Side-chain replacements in a minibinder against (S)-1-phenylethanol dehydrogenase

The surface that this binder covered on bacterial (S)-1-phenylethanol dehydrogenase was built mostly from loops, with a few residues from helices and strands. It mixed aromatic and aliphatic side chains with charged groups and accessible backbone. Every structure and outcome described here was computed rather than measured.

Target sequence: MNTPSSSSGRLSGRTALVTGSTRGVGRLVAEAIAREGAARVLVHGRSEEACAETVRLVRAAGAEAIALTAELSDPAQVEALADRVLALGGVDILYNNAAVMHPWRESIDLHTQRDWEWSFQVNVFALVRLCARLIPSMRAKRWGRIVNVTSGIDKTPQLAGYGSSKWAVDKFTDDLAAELKGSGVIVSRLDPGWLRTDLGGQHAPNAPETVLPGALVPVLLPDDAAGGQFFRAQDYSKSGG

Starting binder, 74 residues long: MSKIEQVIEPIANSEEQYELLKKLKEKEPDSMEDYLIEPYEEGDLHKVGLLAYGMAQKYLPEEENIQEVFSDLL

A model of the two together, with the target as the first chain:
Amino acid sequence: MNTPSSSSGRLSGRTALVTGSTRGVGRLVAEAIAREGAARVLVHGRSEEACAETVRLVRAAGAEAIALTAELSDPAQVEALADRVLALGGVDILYNNAAVMHPWRESIDLHTQRDWEWSFQVNVFALVRLCARLIPSMRAKRWGRIVNVTSGIDKTPQLAGYGSSKWAVDKFTDDLAAELKGSGVIVSRLDPGWLRTDLGGQHAPNAPETVLPGALVPVLLPDDAAGGQFFRAQDYSKSGG
Amino acid sequence: MSKIEQVIEPIANSEEQYELLKKLKEKEPDSMEDYLIEPYEEGDLHKVGLLAYGMAQKYLPEEENIQEVFSDLL
């Protein structure tokens, strides 16, 4: 009997959930996790049709792919998503990429309570609930990687509900990292930077693929790395740096 | 080509985004001029993109999928 020589995969055997992974950064991350040897990637979107291309790409990269649908503006669907993930055995990697942004408001008196509630429910509360529901199994295994996608936006009052939600994620990530110290579960923040997501030929300063490898760096951290670190994906996109 | 047309092309990450940004320019050229040119000239393309996305949500409410089309900026 032979023990087969496994090919090196830095995420060999791991299971991941990537929220908002039907296109863009989330799709690229989901596929890249699979290429690193993950056993399973849970693809999240609002419908199975929206997830279908990412499911195909994950499978082509050699991982099992399962589409999990949830509307994150609905707290009950956030809890149901967590239930489904746990019923599948939990995850090693939680990549909190899903986000929304309210319409532009010219001045503070034009912001609505719904702008802020929607931004916070999706960008903050869903993220917090997924962390709260999924971390205990990671902690029990003494291994996990959590990535919270944030934004470097500042001084943009017309989008203050969105911007405040991303600053709340930053603060939550810092506090969660302090709690997780020594547990084997490492939480980080990622700013993907400016991207072009799927069409070439125009003058965008960052091509869509430039989010990699940087977007995977926090997933690939060594076990003794500090939590709470901030990563800019575009810092890793240029070779020879 | 106007300054705003020059801004639209480099901030669009897809043909879908580009077409929506052109509709925005037809409908609200003054808002785009007032809020997008300065950060564009400063090189803050992410801020320009987010502002344009927020404006599209406000001024093009009949367009479906604005959030889905622009979500890669978030």

At the start, the binder's fourth helix stretched between target Trp194 and Trp104, passing over target Met101. Each variant was made from the working design, the best one up to that point, and compared with it.

Leu73Phe enlarged a fifth-helix leucine that rested against target Trp194. Predicted binding was about the same, and the leucine stayed. The phenylalanine lay against target Leu195 instead, apparently trading one hydrophobic contact for a comparable one.

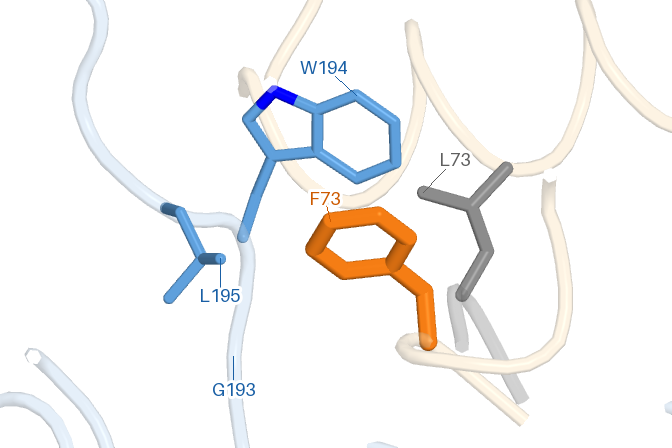
Leu73Phe near target Trp194 and Leu195, with the old side chain in gray, the new one in orange and target residues in blue. Throughout, dashed lines are the polar contacts of just the one model drawn; the text goes by what most predictions agree on, which may be fewer bonds.

Asn13Pro replaced a loop asparagine that touched target Trp194 and Arg196 and hydrogen-bonded to the backbone of target Leu195. It made little difference to predicted binding and was not kept. Proline retained only the Trp194 contact, which suggested that the hydrogen bond was dispensable.

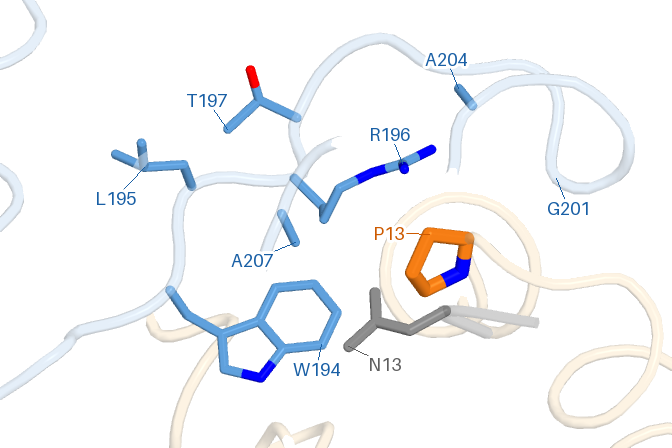
Asn13Pro beside target Trp194, Leu195 and Arg196.

His46Gln + Met55Asn changed the fourth helix where the histidine met target Trp194 and the methionine met target Trp104. This variant was predicted to bind much more weakly and was set aside. It could not be placed reliably on the target. Poorer packing against the tryptophans was a plausible cause, though neither replacement could be blamed individually.

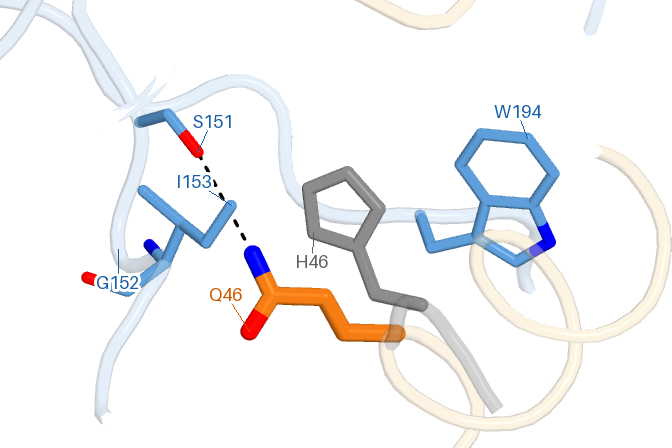
His46Gln with target Ser151, Ile153 and Trp194.

Tyr53Asp put a short acid in place of a fourth-helix ring lying against target Met101. It was predicted to impair binding severely, so the tyrosine remained. No dependable model of the complex emerged, but a carboxylate would probably cover the methionine poorly and be costly to remove from water.

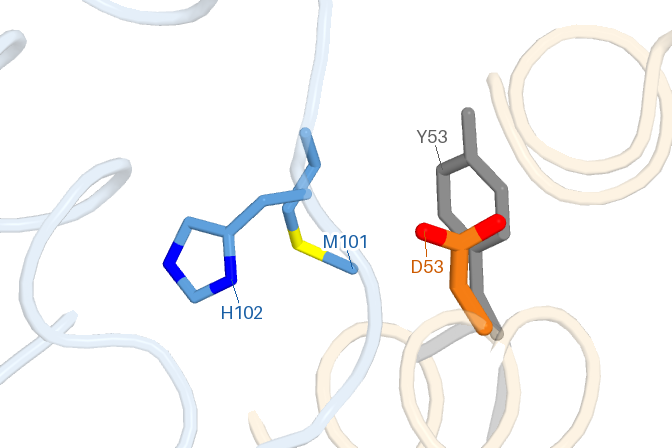
Tyr53Asp, overlaid on the earlier design's pose, beside target Met101 and His102.

Ser14Thr + Glu15Ile altered the junction of a loop and the second helix, where the serine grazed target Asp198 and Leu199 and the glutamate grazed Leu199. Predicted binding hardly moved, and the pair was dropped. The threonine brushed target Ala204 and Pro205, while the isoleucine settled against target His203, evidently for little net gain.

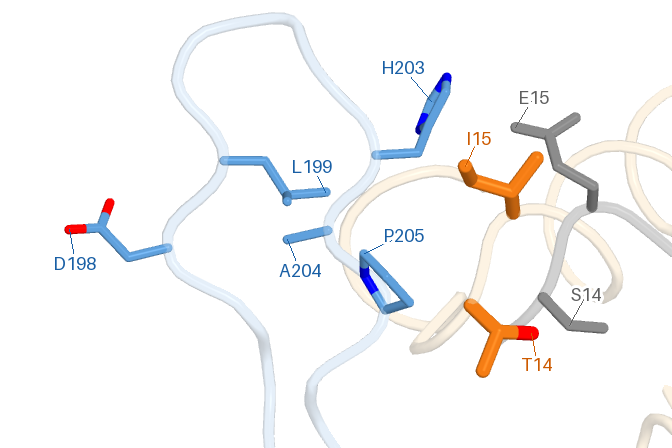
Ser14Thr + Glu15Ile near target Asp198, Leu199, His203 and Pro205.

Ser14Gln lengthened the same loop serine, which had only skimmed target Asp198 and Leu199. The variant was predicted to bind more weakly, leaving the starting sequence as the working design. Glutamine formed a hydrogen bond to target Arg23, so the new contacts did not explain the loss.

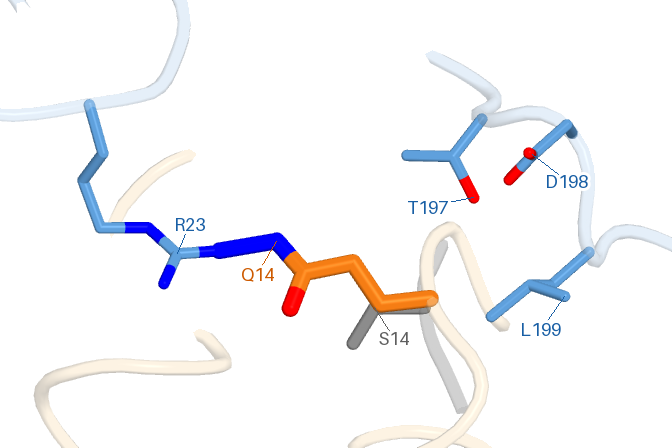
Ser14Gln with target Arg23, Asp198 and Leu199.

Ser31Lys replaced a third-helix serine that had no consistent contact with the target. It was predicted to improve binding and entered the working design. The lysine lay along target Trp104 and Glu106 and formed a salt bridge with the glutamate. It probably suited this spot because its hydrocarbon stem could cover the indole while its amine reached the acid. Elsewhere, binder Glu15 and Tyr18 met target His203, and binder Lys58 left Trp104.

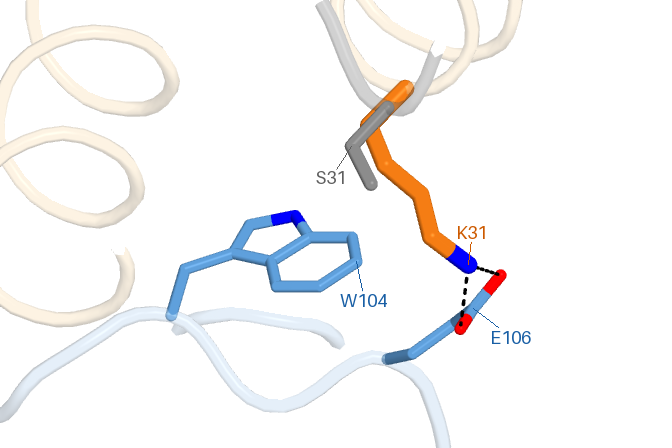
Ser31Lys beside target Trp104 and Glu106.

Asn13Gln added a methylene to the loop asparagine, which now touched target Ala207. With predicted binding essentially unchanged, it was not adopted. Glutamine leaned on target Trp194 instead, as though this loop could change partners at little cost.

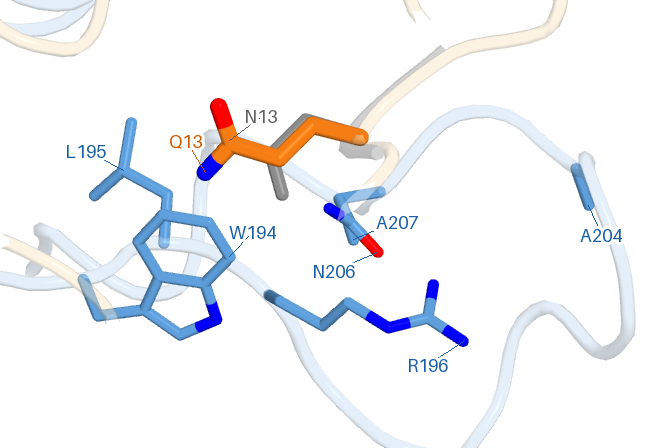
Asn13Gln near target Trp194, Arg196 and Ala207.

Pro10Ala + Tyr59Phe changed a first-helix proline in glancing contact with target Trp194 and Leu199, and a fourth-helix tyrosine set against target Trp104. The variant was predicted to bind more tightly, and both replacements were carried forward with Ser31Lys. Alanine only brushed target Trp194 and Arg196, phenylalanine kept the Trp104 contact, and binder Gln67 reached target Trp118. Alanine may have steadied its helix, or a ring without a hydroxyl may have suited the tryptophan better, but neither was tested alone.

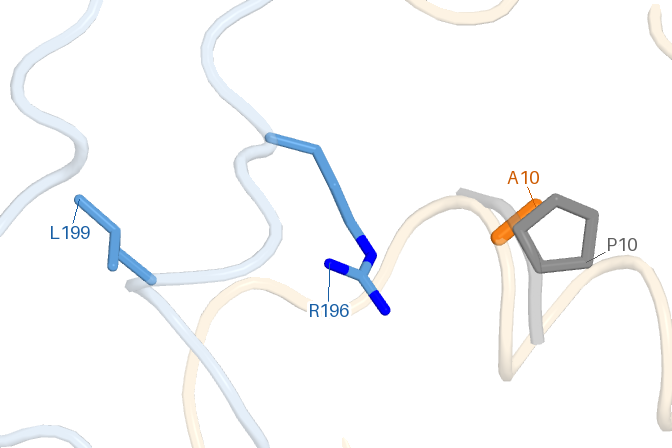
Pro10Ala near target Arg196 and Leu199.

Glu9Asn + Lys47Tyr replaced a first-helix glutamate that just reached target Gln202 and a fourth-helix lysine hydrogen-bonded to the backbone of target Asp154. Together they were predicted to impair binding and were discarded. The asparagine stayed peripheral, while the tyrosine lost the hydrogen bond and pressed against target Thr156, which binder Leu51 no longer touched. That exchange may have been unfavorable, although a contribution from Glu9Asn could not be excluded.

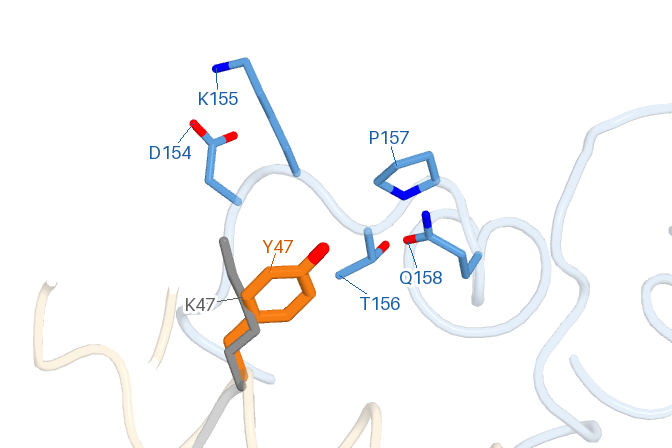
Lys47Tyr beside target Asp154, Lys155 and Thr156.

His46Glu placed an acid where the fourth-helix histidine lay against target Gly193 and Trp194. Binding was predicted to be much as before, and the histidine was retained. Glutamate hydrogen-bonded to target Ser151 and the backbone of target Gly152, but also approached target Asp191. Repulsion and lost ring packing may have offset the new bonds.

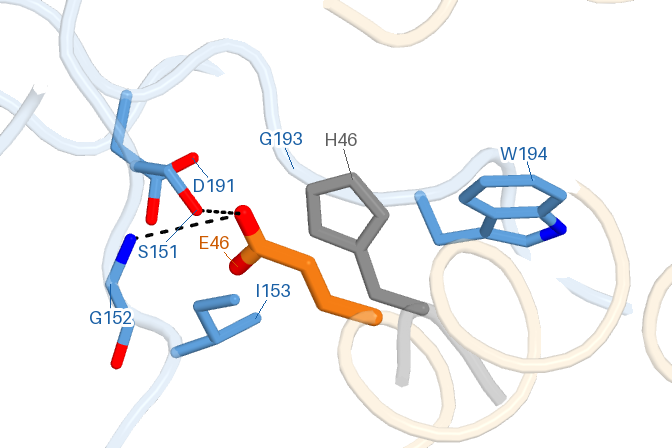
His46Glu among target Ser151, Gly152, Asp191 and Trp194.

Lys58Glu reversed the charge of a fourth-helix lysine that sat near the similarly charged target Arg105. The predicted effect was negligible, so the working design stood. Glutamate did form a salt bridge with the arginine, but water may have screened this pair too well for either charge to matter.

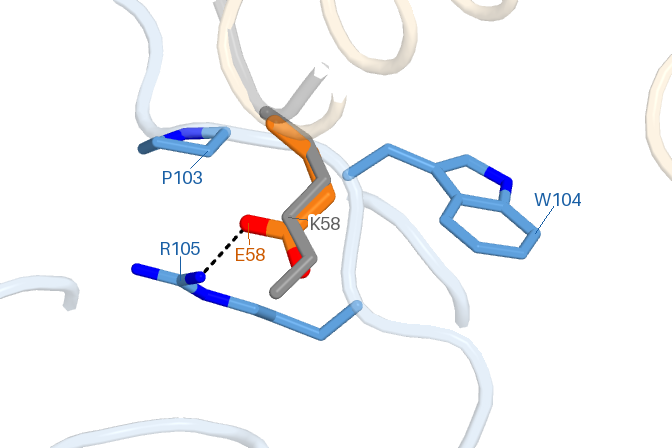
Lys58Glu near target Pro103, Trp104 and Arg105.

Met55Ser + Leu74Lys replaced the methionine on target Trp104 and the C-terminal leucine nestled among target Ala99, Val100, Met101 and Tyr162. Far weaker binding was predicted, and neither replacement was kept. The binder found no convincing placement. Polar side chains probably suited one or both hydrophobic patches poorly, but their effects could not be separated.

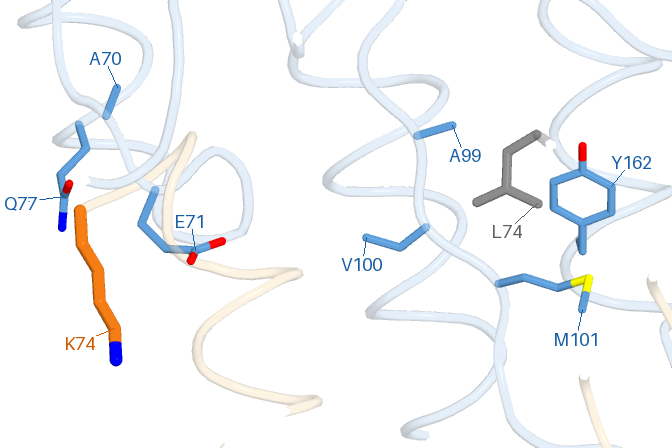
Leu74Lys, superimposed on the earlier design's pose, with target Ala99, Val100, Met101 and Tyr162.

Asn13Glu introduced a charge at the loop asparagine, by then in contact with target Pro208. It left predicted binding about level and was passed over. Glutamate touched target Trp194, Arg196 and Ala207 without forming a salt bridge, again suggesting a tolerant position.

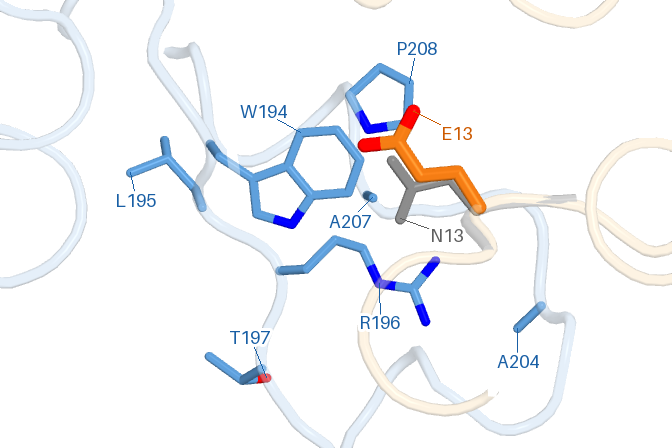
Asn13Glu near target Trp194, Arg196, Ala207 and Pro208.

Tyr53Met exchanged the ring on target Met101 for a flexible, nonpolar chain. This replacement was predicted to improve binding and was adopted. Methionine kept the Met101 contact, while binder Gln67 gained packing against target Val100 and a hydrogen bond to the Met101 backbone, and binder Glu16 formed a salt bridge with target Arg23. Unlike aspartate, methionine presumably preserved the hydrophobic cover, and its slimmer shape may have let neighboring residues settle closer.

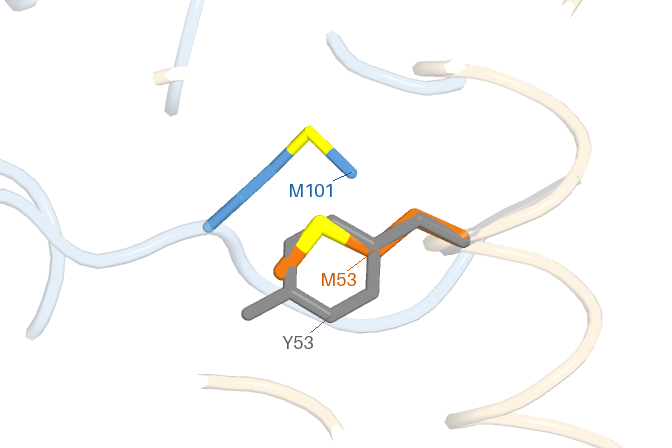
Tyr53Met against target Met101.

The best design overall carried Pro10Ala + Ser31Lys + Tyr53Met + Tyr59Phe. It was predicted to bind far more tightly than the starting binder, and its interface was modelled with confidence.

Final sequence: MSKIEQVIEAIANSEEQYELLKKLKEKEPDKMEDYLIEPYEEGDLHKVGLLAMGMAQKFLPEEENIQEVFSDLL

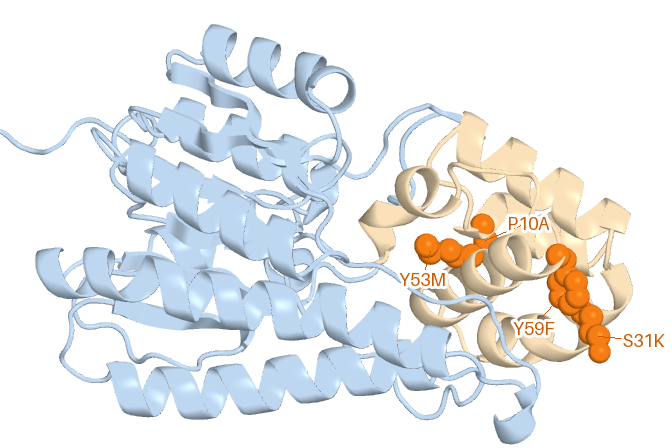
The whole final complex, with the target in pale blue, the binder in pale orange and the side chains that differ from the start as orange spheres.

Taken together, the predictions favored nonpolar cover over target Met101 and Trp104. At binder position 53, facing Met101, methionine was preferred to tyrosine, and tyrosine greatly to aspartate. Around Trp104 lay binder Tyr35, Met55 and Phe59, together with Lys31, whose long, positively charged side chain also reached target Glu106. Binder Phe59 and Ala10 were supported only as a pair.

The rest of the modelled interface rested on binder Leu45 and His46 against target Trp194, Leu50 and Leu51 in the middle of the fourth helix, and Leu74 in the patch by target Tyr162. Binder Gly54, Gln57 and Gln67 added hydrogen bonds to the target backbone from Met101 to Trp104. Most of these positions were never varied alone, so their need for such side chains was inferred from the structure.

The predictions argued against an acid at binder position 53 and glutamine at 14 and, less directly because the replacements came in pairs, against small polar residues at 55, lysine at 74 and tyrosine at 47. Binder position 13 accepted varied side chains, 58 either charge and 73 a larger hydrophobe, all without predicted benefit. An extra hydrogen bond or salt bridge was not enough in itself, and the favored designs all preserved or extended the hydrophobic packing.